Mutational analysis of a minibinder against a UPF0033 domain-containing protein

Target, the UPF0033 domain-containing protein from Deltaproteobacteria bacterium: MGLFKAPPTEEQNTMRSWEVQLQDGTKLVVDNRLDCIGDVCPRPQLKLKKSIKGMDSGEVVEVLINHPPSLETLPVLCPEIGARHLETLMEPNLWKLYIRKD

Starting binder: NPPPISEEEVYEMKYILPYIVFLLARKAKDNPPEKDRIKKLIKQLIKDLRKNLSNASPDYIDIVKEFFKYMKKLVEEAFNDN

The predicted pose of the binder on its target:
Amino acid sequence: MGLFKAPPTEEQNTMRSWEVQLQDGTKLVVDNRLDCIGDVCPRPQLKLKKSIKGMDSGEVVEVLINHPPSLETLPVLCPEIGARHLETLMEPNLWKLYIRKD
Amino acid sequence: NPPPISEEEVYEMKYILPYIVFLLARKAKDNPPEKDRIKKLIKQLIKDLRKNLSNASPDYIDIVKEFFKYMKKLVEEAFNDN
């Protein structure tokens, strides 16, 4: 189930913003997705820095991870790279971090 | 799937990873009940880093070795281990 509001696929070559619902019920507009599944230190950190550098101020990236240390190292990194960690959502086999570029 | 770490990426990580370890160590100092959890987290980061750096290009292996040595020293100092 659960595909009626799926984020756009990258195969369309047009990244469009979409909405996600955070834990508290508020809605967040998300502009990018970064796939860090299978990545371990230092790869997620480097990929996030590169992604944030390429974004406009105020844009949000959804970061997919499945390596537990990234749950903490990526939010800690955010201030150093000009970003802010907004939320982490847990799914059965991965986590999604929502990070806004300052 | 991911490519080997490039020389540029090695340079970039030299600036950000020590900062992350420093912030995590400070968090552990400020929150004693979480110290063991954070220490395990940092040990896992060093293990992951060692694995990824062992795949570095021979062209910059000396830089990688010195960086790893520095990271190990930083962790020892932060937790007063060994």

All structures and binding outcomes were predicted from models of the target and binder together, not measured.

The first step made I46M in the binder's second helix, where Ile46 had no consistent contact with the target. With I46M, predicted binding improved, and the variant became the incumbent. Met46 made no consistent contact either, so the interface did not explain the gain; an indirect effect through the binder's own packing was possible.

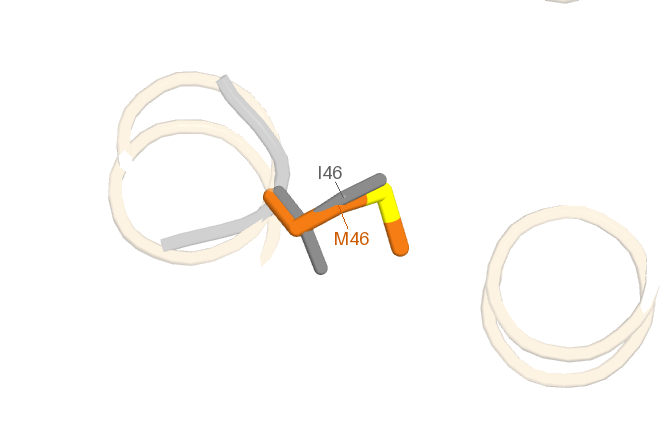
I46M, with no target residue near enough to draw; close-ups show old side chains in gray, new ones in orange and target residues in blue. These views use one predicted model apiece and draw its polar contacts as dashes; only those that persist from model to model count as bonds in the text.

The second step made L24M in the first helix, where Leu24 rested against target Glu72. The mutation severely compromised predicted affinity and was discarded. Met24 reached target Val76 as well as Glu72, but contacts shifted elsewhere: binder Ile5 left target Pro42, binder Ile16 left target Leu77, and binder Glu8 paired with target Lys50. The flexible methionine may have favored a different seating of the helix.

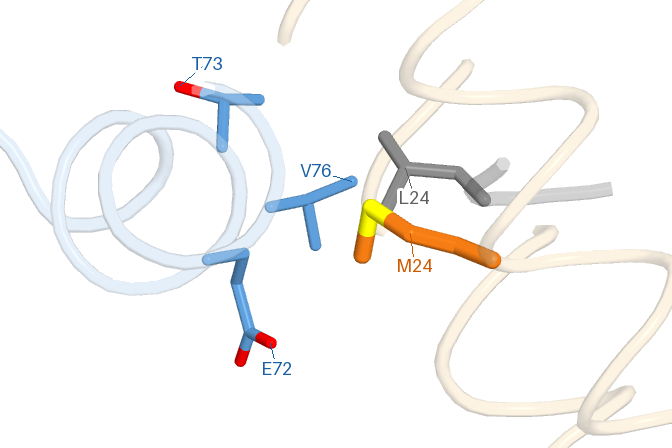
L24M with target Glu72, Thr73 and Val76.

The third step combined R37M, Q44N, D48G and L49A in the second helix. Arg37 had formed a salt bridge with target Glu72, and Gln44 had touched target Pro69. Asp48 had hydrogen-bonded to target His67 beside Val40 and Cys41, while Leu49 covered target Cys41 and Pro42. The predicted interface was likely far worse than that of the incumbent, which was retained. No reliable binding mode emerged. Removing two charged groups and shortening a hydrophobic side chain probably left this helix little to grip with, although the effects could not be separated.

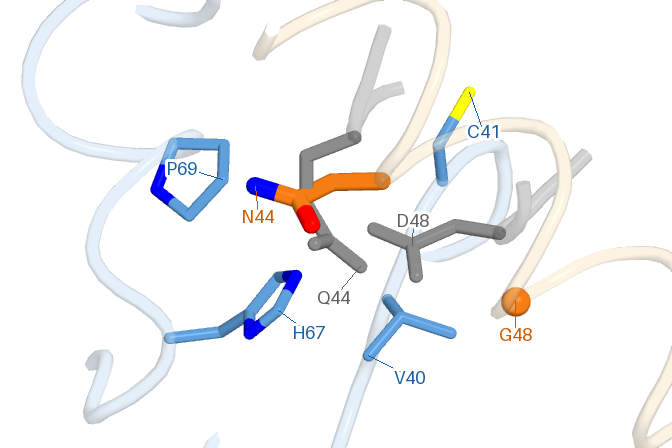
D48G and Q44N, laid onto the earlier design's pose, with target Val40, Cys41, His67 and Pro69.

The fourth step tried L24Y, again replacing the leucine next to target Glu72. Binding held about steady, per the model, and Leu24 was kept. Tyr24 hydrogen-bonded to both the side chain and backbone of Glu72 and touched target Val76, but binder Lys27 lost its salt bridge to Glu72. One polar interaction may simply have replaced another. Since tyrosine fitted, bulk alone was unlikely to explain the methionine result.

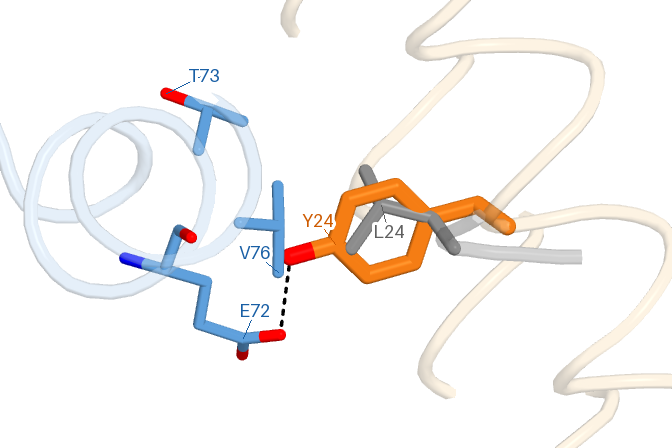
L24Y with target Glu72, Thr73 and Val76.

The fifth step made E12I, at a first-helix glutamate that formed a salt bridge with target Lys49. With E12I, predicted binding weakened sharply, and the mutation was dropped. Ile12 lay against target Gln45 and Leu46 instead. Binder Pro3 lost its backbone hydrogen bond to target Arg43, and binder Ile5 and Met13 left target Pro42. The charge pair probably helped position this end of the binder in a way that nonpolar contact could not.

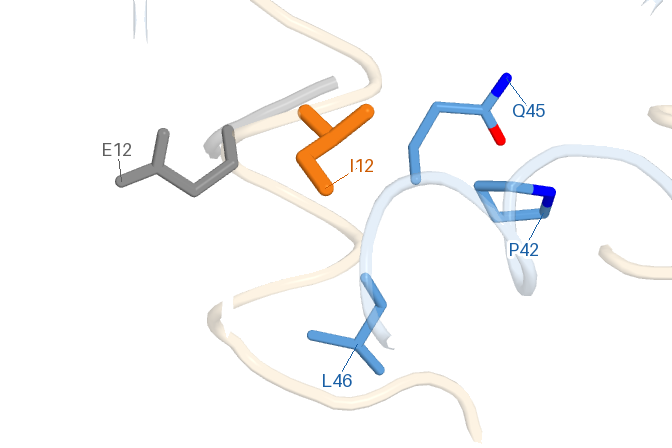
E12I, with the old binder laid onto the new pose, beside target Pro42, Gln45 and Leu46.

The sixth step made Y15H, where Tyr15 lay against target Glu80 and hydrogen-bonded to it. The mutation largely spared predicted affinity, and the incumbent stayed in place. His15 had no lasting target contact, while binder Glu12 added packing against target Lys49. The tyrosine's hydrogen bond apparently contributed little, as is common where water competes for the same groups.

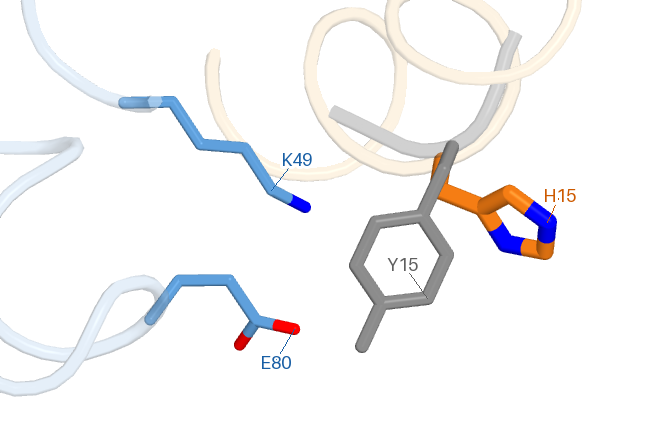
Y15H with target Lys49 and Glu80.

The seventh step combined E12Y, L24Q, L41E and N52S. Glu12 had paired with target Lys49, Leu24 and Leu41 had both touched target Glu72, and Leu41 had also met target Pro69. Asn52 had hydrogen-bonded to the backbone of target Cys41 next to Pro42. The modeled interface was likely much poorer than the incumbent's, and the set was rejected. The variant could not be placed with confidence. Loss of the Lys49 pairing and a new negative charge near Glu72 were both plausible causes.

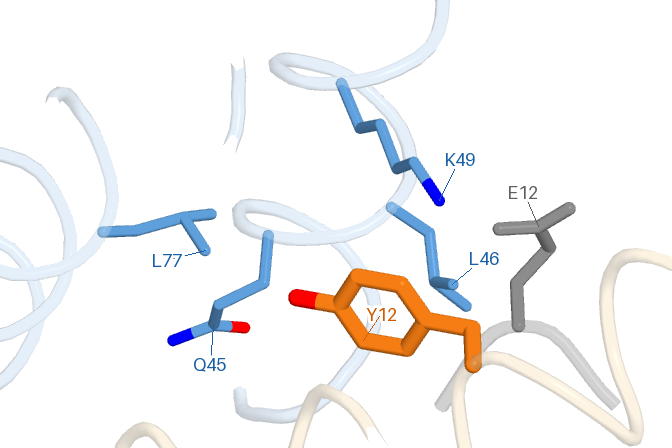
E12Y, laid onto the earlier design's pose, with target Gln45, Leu46, Lys49 and Leu77.

The eighth step tried E9L, E12D, L45G and D48N together. Glu9 had paired with target Arg43 and touched Leu46, and Glu12 had paired with target Lys49. Leu45 had contacted target Cys41 and Thr73, and Asp48 had hydrogen-bonded to target His67. Binding dropped steeply, per the model, and none of the mutations was kept. The position of the binder was uncertain. The set removed two negative charges, shortened a third and put helix-destabilizing glycine in place of a packing residue, any of which could have contributed.

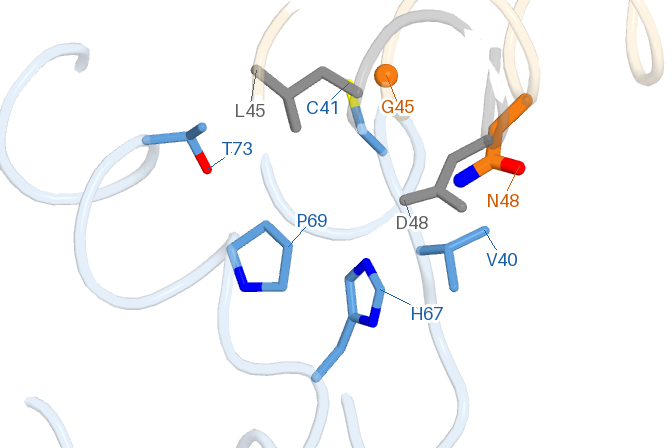
D48N and L45G with target Val40, Cys41, His67, Pro69 and Thr73.

The ninth step combined I16M, L23I, L41Q and N52Q. Ile16 had touched target Gln45 and Leu77, Leu23 target Val76, and Leu41 target Pro69 and Glu72; Asn52 had bonded to the backbone of target Cys41. With these mutations, predicted binding was essentially unchanged, and they were not adopted. Met16 additionally reached target Leu46 and Lys49, and Ile23 stayed on Val76. Gln41 gave up Pro69 but hydrogen-bonded to Glu72, while Gln52 lost the backbone bond and lay against target Val40 and Pro42. Gains and losses may have canceled.

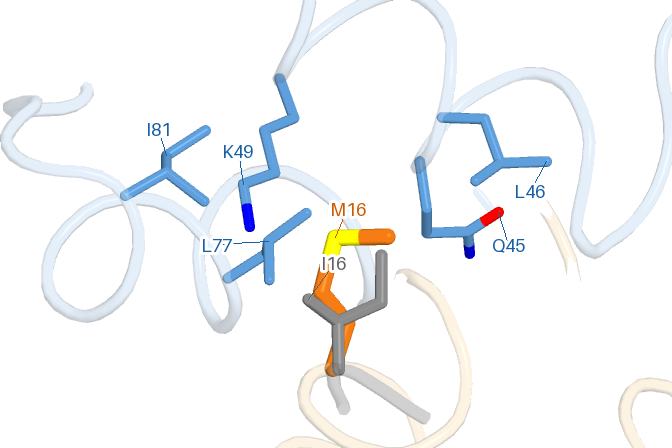
I16M with target Gln45, Leu46, Lys49, Leu77 and Ile81.

The tenth step made P3G in the binder's N-terminal loop, where the Pro3 backbone hydrogen-bonded to target Arg43. The mutation left predicted affinity about the same and was not carried forward. Gly3 made the same bond, and binder Pro2 came to rest against Arg43. Because the bond used the main chain, it probably did not require the proline ring.

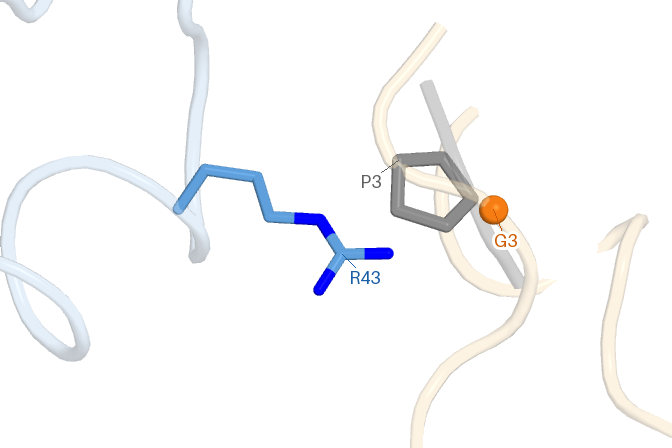
P3G with target Arg43.

The eleventh step made F22R in the first helix, where Phe22 had no persistent target contact. The predicted interface was likely better than that of the incumbent, and the variant replaced it. Arg22 also stayed clear of the target. Binder Glu12 gained packing against target Lys49, but this had also occurred in neutral steps, so the contacts did not account for the improvement.

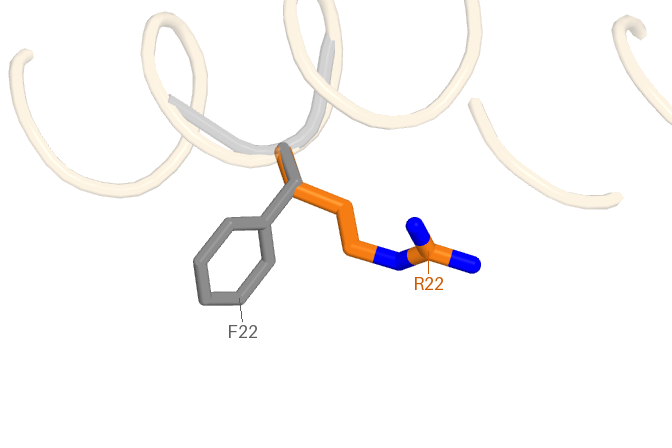
F22R, with no target residue near enough to draw.

The twelfth step tried P2F, Q44E, L45M and D48R. Pro2 had grazed target Arg43, Gln44 had touched target Pro69, and Leu45 had contacted target Cys41 and Thr73. Asp48 had met target Val40 and Cys41 and hydrogen-bonded to His67. Binding dropped, per the model, and the incumbent was retained. Phe2 only brushed Val40 and Glu44 stayed on Pro69, while Met45 lost Thr73. Arg48 lay against Val40 and His67 without the hydrogen bond or the Cys41 contact. A looser fit of the second helix was a plausible cause, though no mutation was isolated.

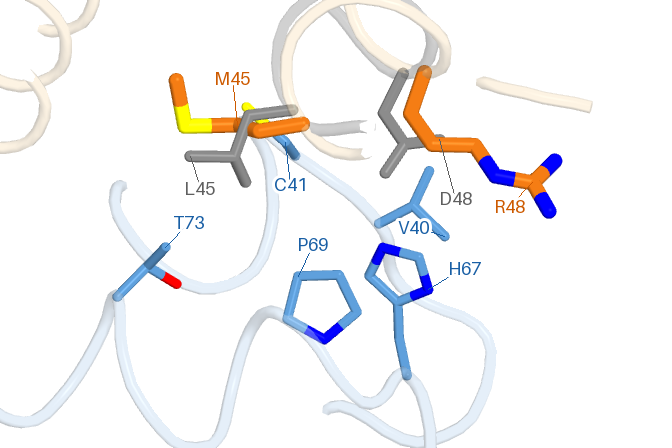
D48R and L45M with target Val40, Cys41, His67, Pro69 and Thr73.

The thirteenth step combined M13L, I16M, L17F and K73R. Met13 had touched target Pro42, Ile16 target Gln45 and Leu77, and Leu17 target Cys41 and Pro42; binder Lys73, in the third helix, had no regular contact. With these mutations, predicted binding improved, and all four entered the incumbent. Leu13 added target Leu46, Met16 added target Leu46 and Lys49, and Phe17 added Gln45, while Arg73 remained outside the interface. Binder Leu45 and Asp48 lost contact with target Thr73 and Val40, respectively. Fuller hydrophobic coverage around Pro42 and Leu46 probably helped, but the gain belonged to the set: Met16 had made the same contacts in the neutral ninth step.

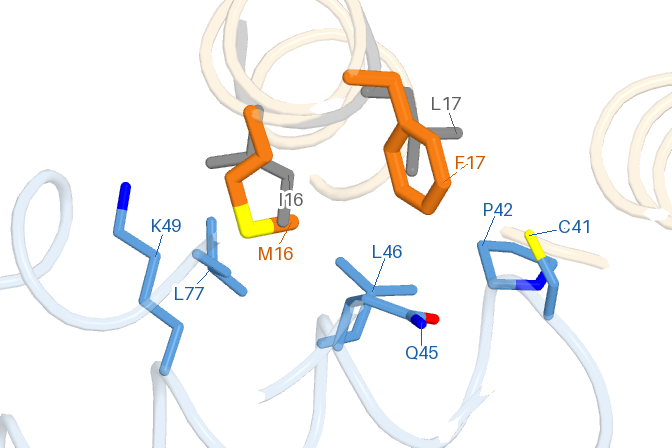
I16M and L17F with target Cys41, Pro42, Gln45, Leu46, Lys49 and Leu77.

The fourteenth step combined P4A, E9I, Y19M and L24A. Pro4 had lightly touched target Arg43, and Glu9 had paired with that arginine beside target Leu46. Tyr19 had covered target Leu77 and Glu80, and Leu24 had met target Glu72. The mutations greatly compromised predicted affinity and were discarded. The model found no dependable arrangement of the complex. Removing a salt bridge at one end of the first helix and packing at the other may together have dislodged it.

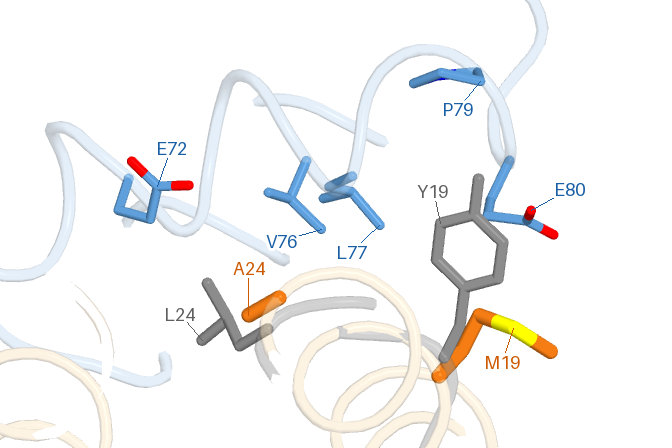
Y19M and L24A with target Glu72, Val76, Leu77, Pro79 and Glu80.

The fifteenth step made Y19I alone, replacing the tyrosine on target Leu77 and Glu80. The predicted interface was likely on a par with that of the incumbent, so Tyr19 remained. Ile19 touched only Glu80, and binder Leu45 regained target Thr73. Neither the aromatic ring nor its hydroxyl appeared necessary here.

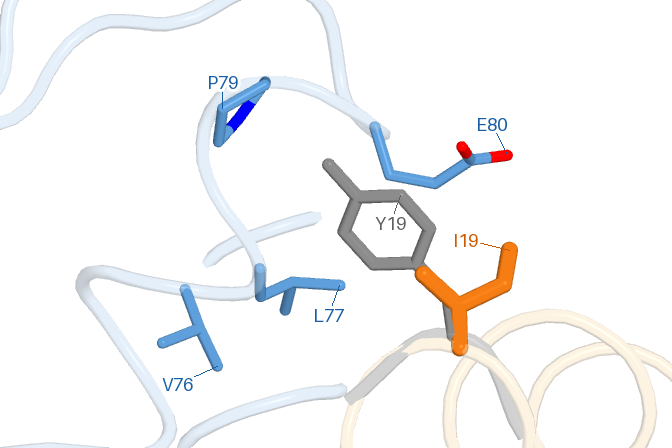
Y19I with target Val76, Leu77, Pro79 and Glu80.

The sixteenth step tried E9S, E12Y, Y15F and Y19D. Glu9 and Glu12 had paired with target Arg43 and Lys49, respectively, and both had touched target Leu46. Tyr15 had skimmed target Glu80, and Tyr19 had lain on target Leu77 and Glu80. Binding fell markedly, per the model, and the set was rejected. Ser9 made only glancing contact, Tyr12 lay against target Pro42, Gln45 and Leu46, and Phe15 had no stable contact. Asp19 sat near the similarly charged Glu80. Binder Leu13 and Met16 left Leu46, and binder Pro3 lost its bond to Arg43. Losing both salt bridges while adding repulsion probably outweighed the new packing.

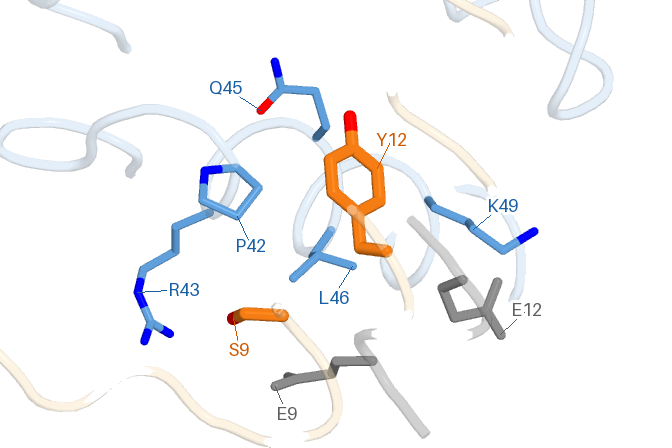
E12Y and E9S with target Pro42, Arg43, Gln45, Leu46 and Lys49.

The seventeenth step made I20V, where Ile20 contacted target Thr73, Val76 and Leu77. With I20V, predicted binding weakened, and Ile20 was kept. Val20 held Thr73 and Leu77 but no longer reached Val76; binder Gln44 left target Pro69, and binder Leu45 regained Thr73. One carbon shorter than isoleucine, valine probably underfilled this largely hydrophobic patch.

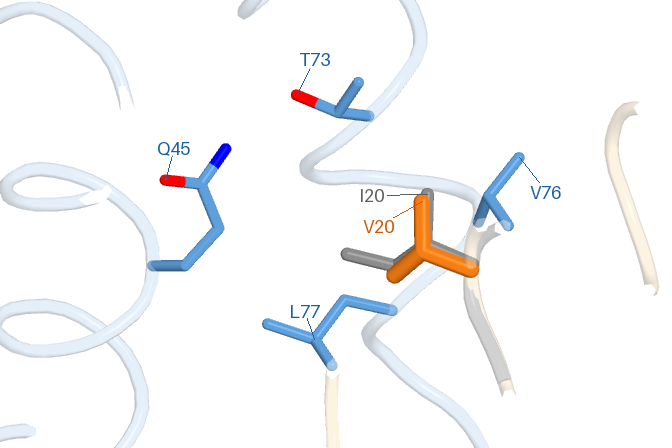
I20V with target Gln45, Thr73, Val76 and Leu77.

The best design was the incumbent from the thirteenth step, carrying M13L, I16M, L17F, F22R, I46M and K73R. It was predicted to bind far better than the starting design, with a confidently modeled interface.

Final binder: NPPPISEEEVYELKYMFPYIVRLLARKAKDNPPEKDRIKKLIKQLMKDLRKNLSNASPDYIDIVKEFFKYMKRLVEEAFNDN

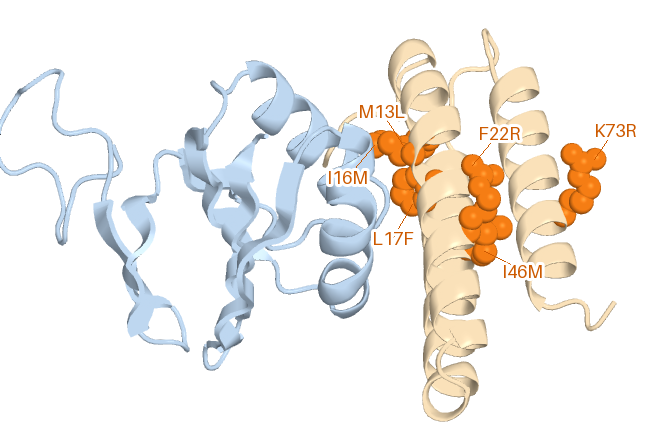
The final complex, with the target in pale blue, the binder in pale orange and side chains differing from the start as orange spheres.

Overall, the predictions favored a hydrophobic face on the binder's first helix, flanked by complementary charges. Binder Leu13, Met16 and Phe17 together covered target Cys41, Pro42, Gln45 and Leu46, and position 20 preferred isoleucine to valine against target Thr73, Val76 and Leu77. Binder Glu12 opposite target Lys49 was the best-supported charge, and Glu9 opposite target Arg43 also appeared valuable, although it was changed only in combinations. Binder Lys27 and Arg37 supplied positive charge at target Glu72, beside which position 24 accepted leucine or tyrosine but not methionine.

On the second helix, the favored design kept Leu45 and Leu49 against target Cys41, Asp48 bonded to target His67, and Asn52 bonded to the Cys41 backbone; the evidence here came only from combined mutations. Binder positions 3, 15 and 19 tolerated glycine, histidine and isoleucine, respectively, and Arg22 and Met46 improved predicted binding without direct contact. The predictions argued against replacing the two glutamates, shrinking the central hydrophobic side chains and, more tentatively, placing acidic residues next to target Glu72 or Glu80.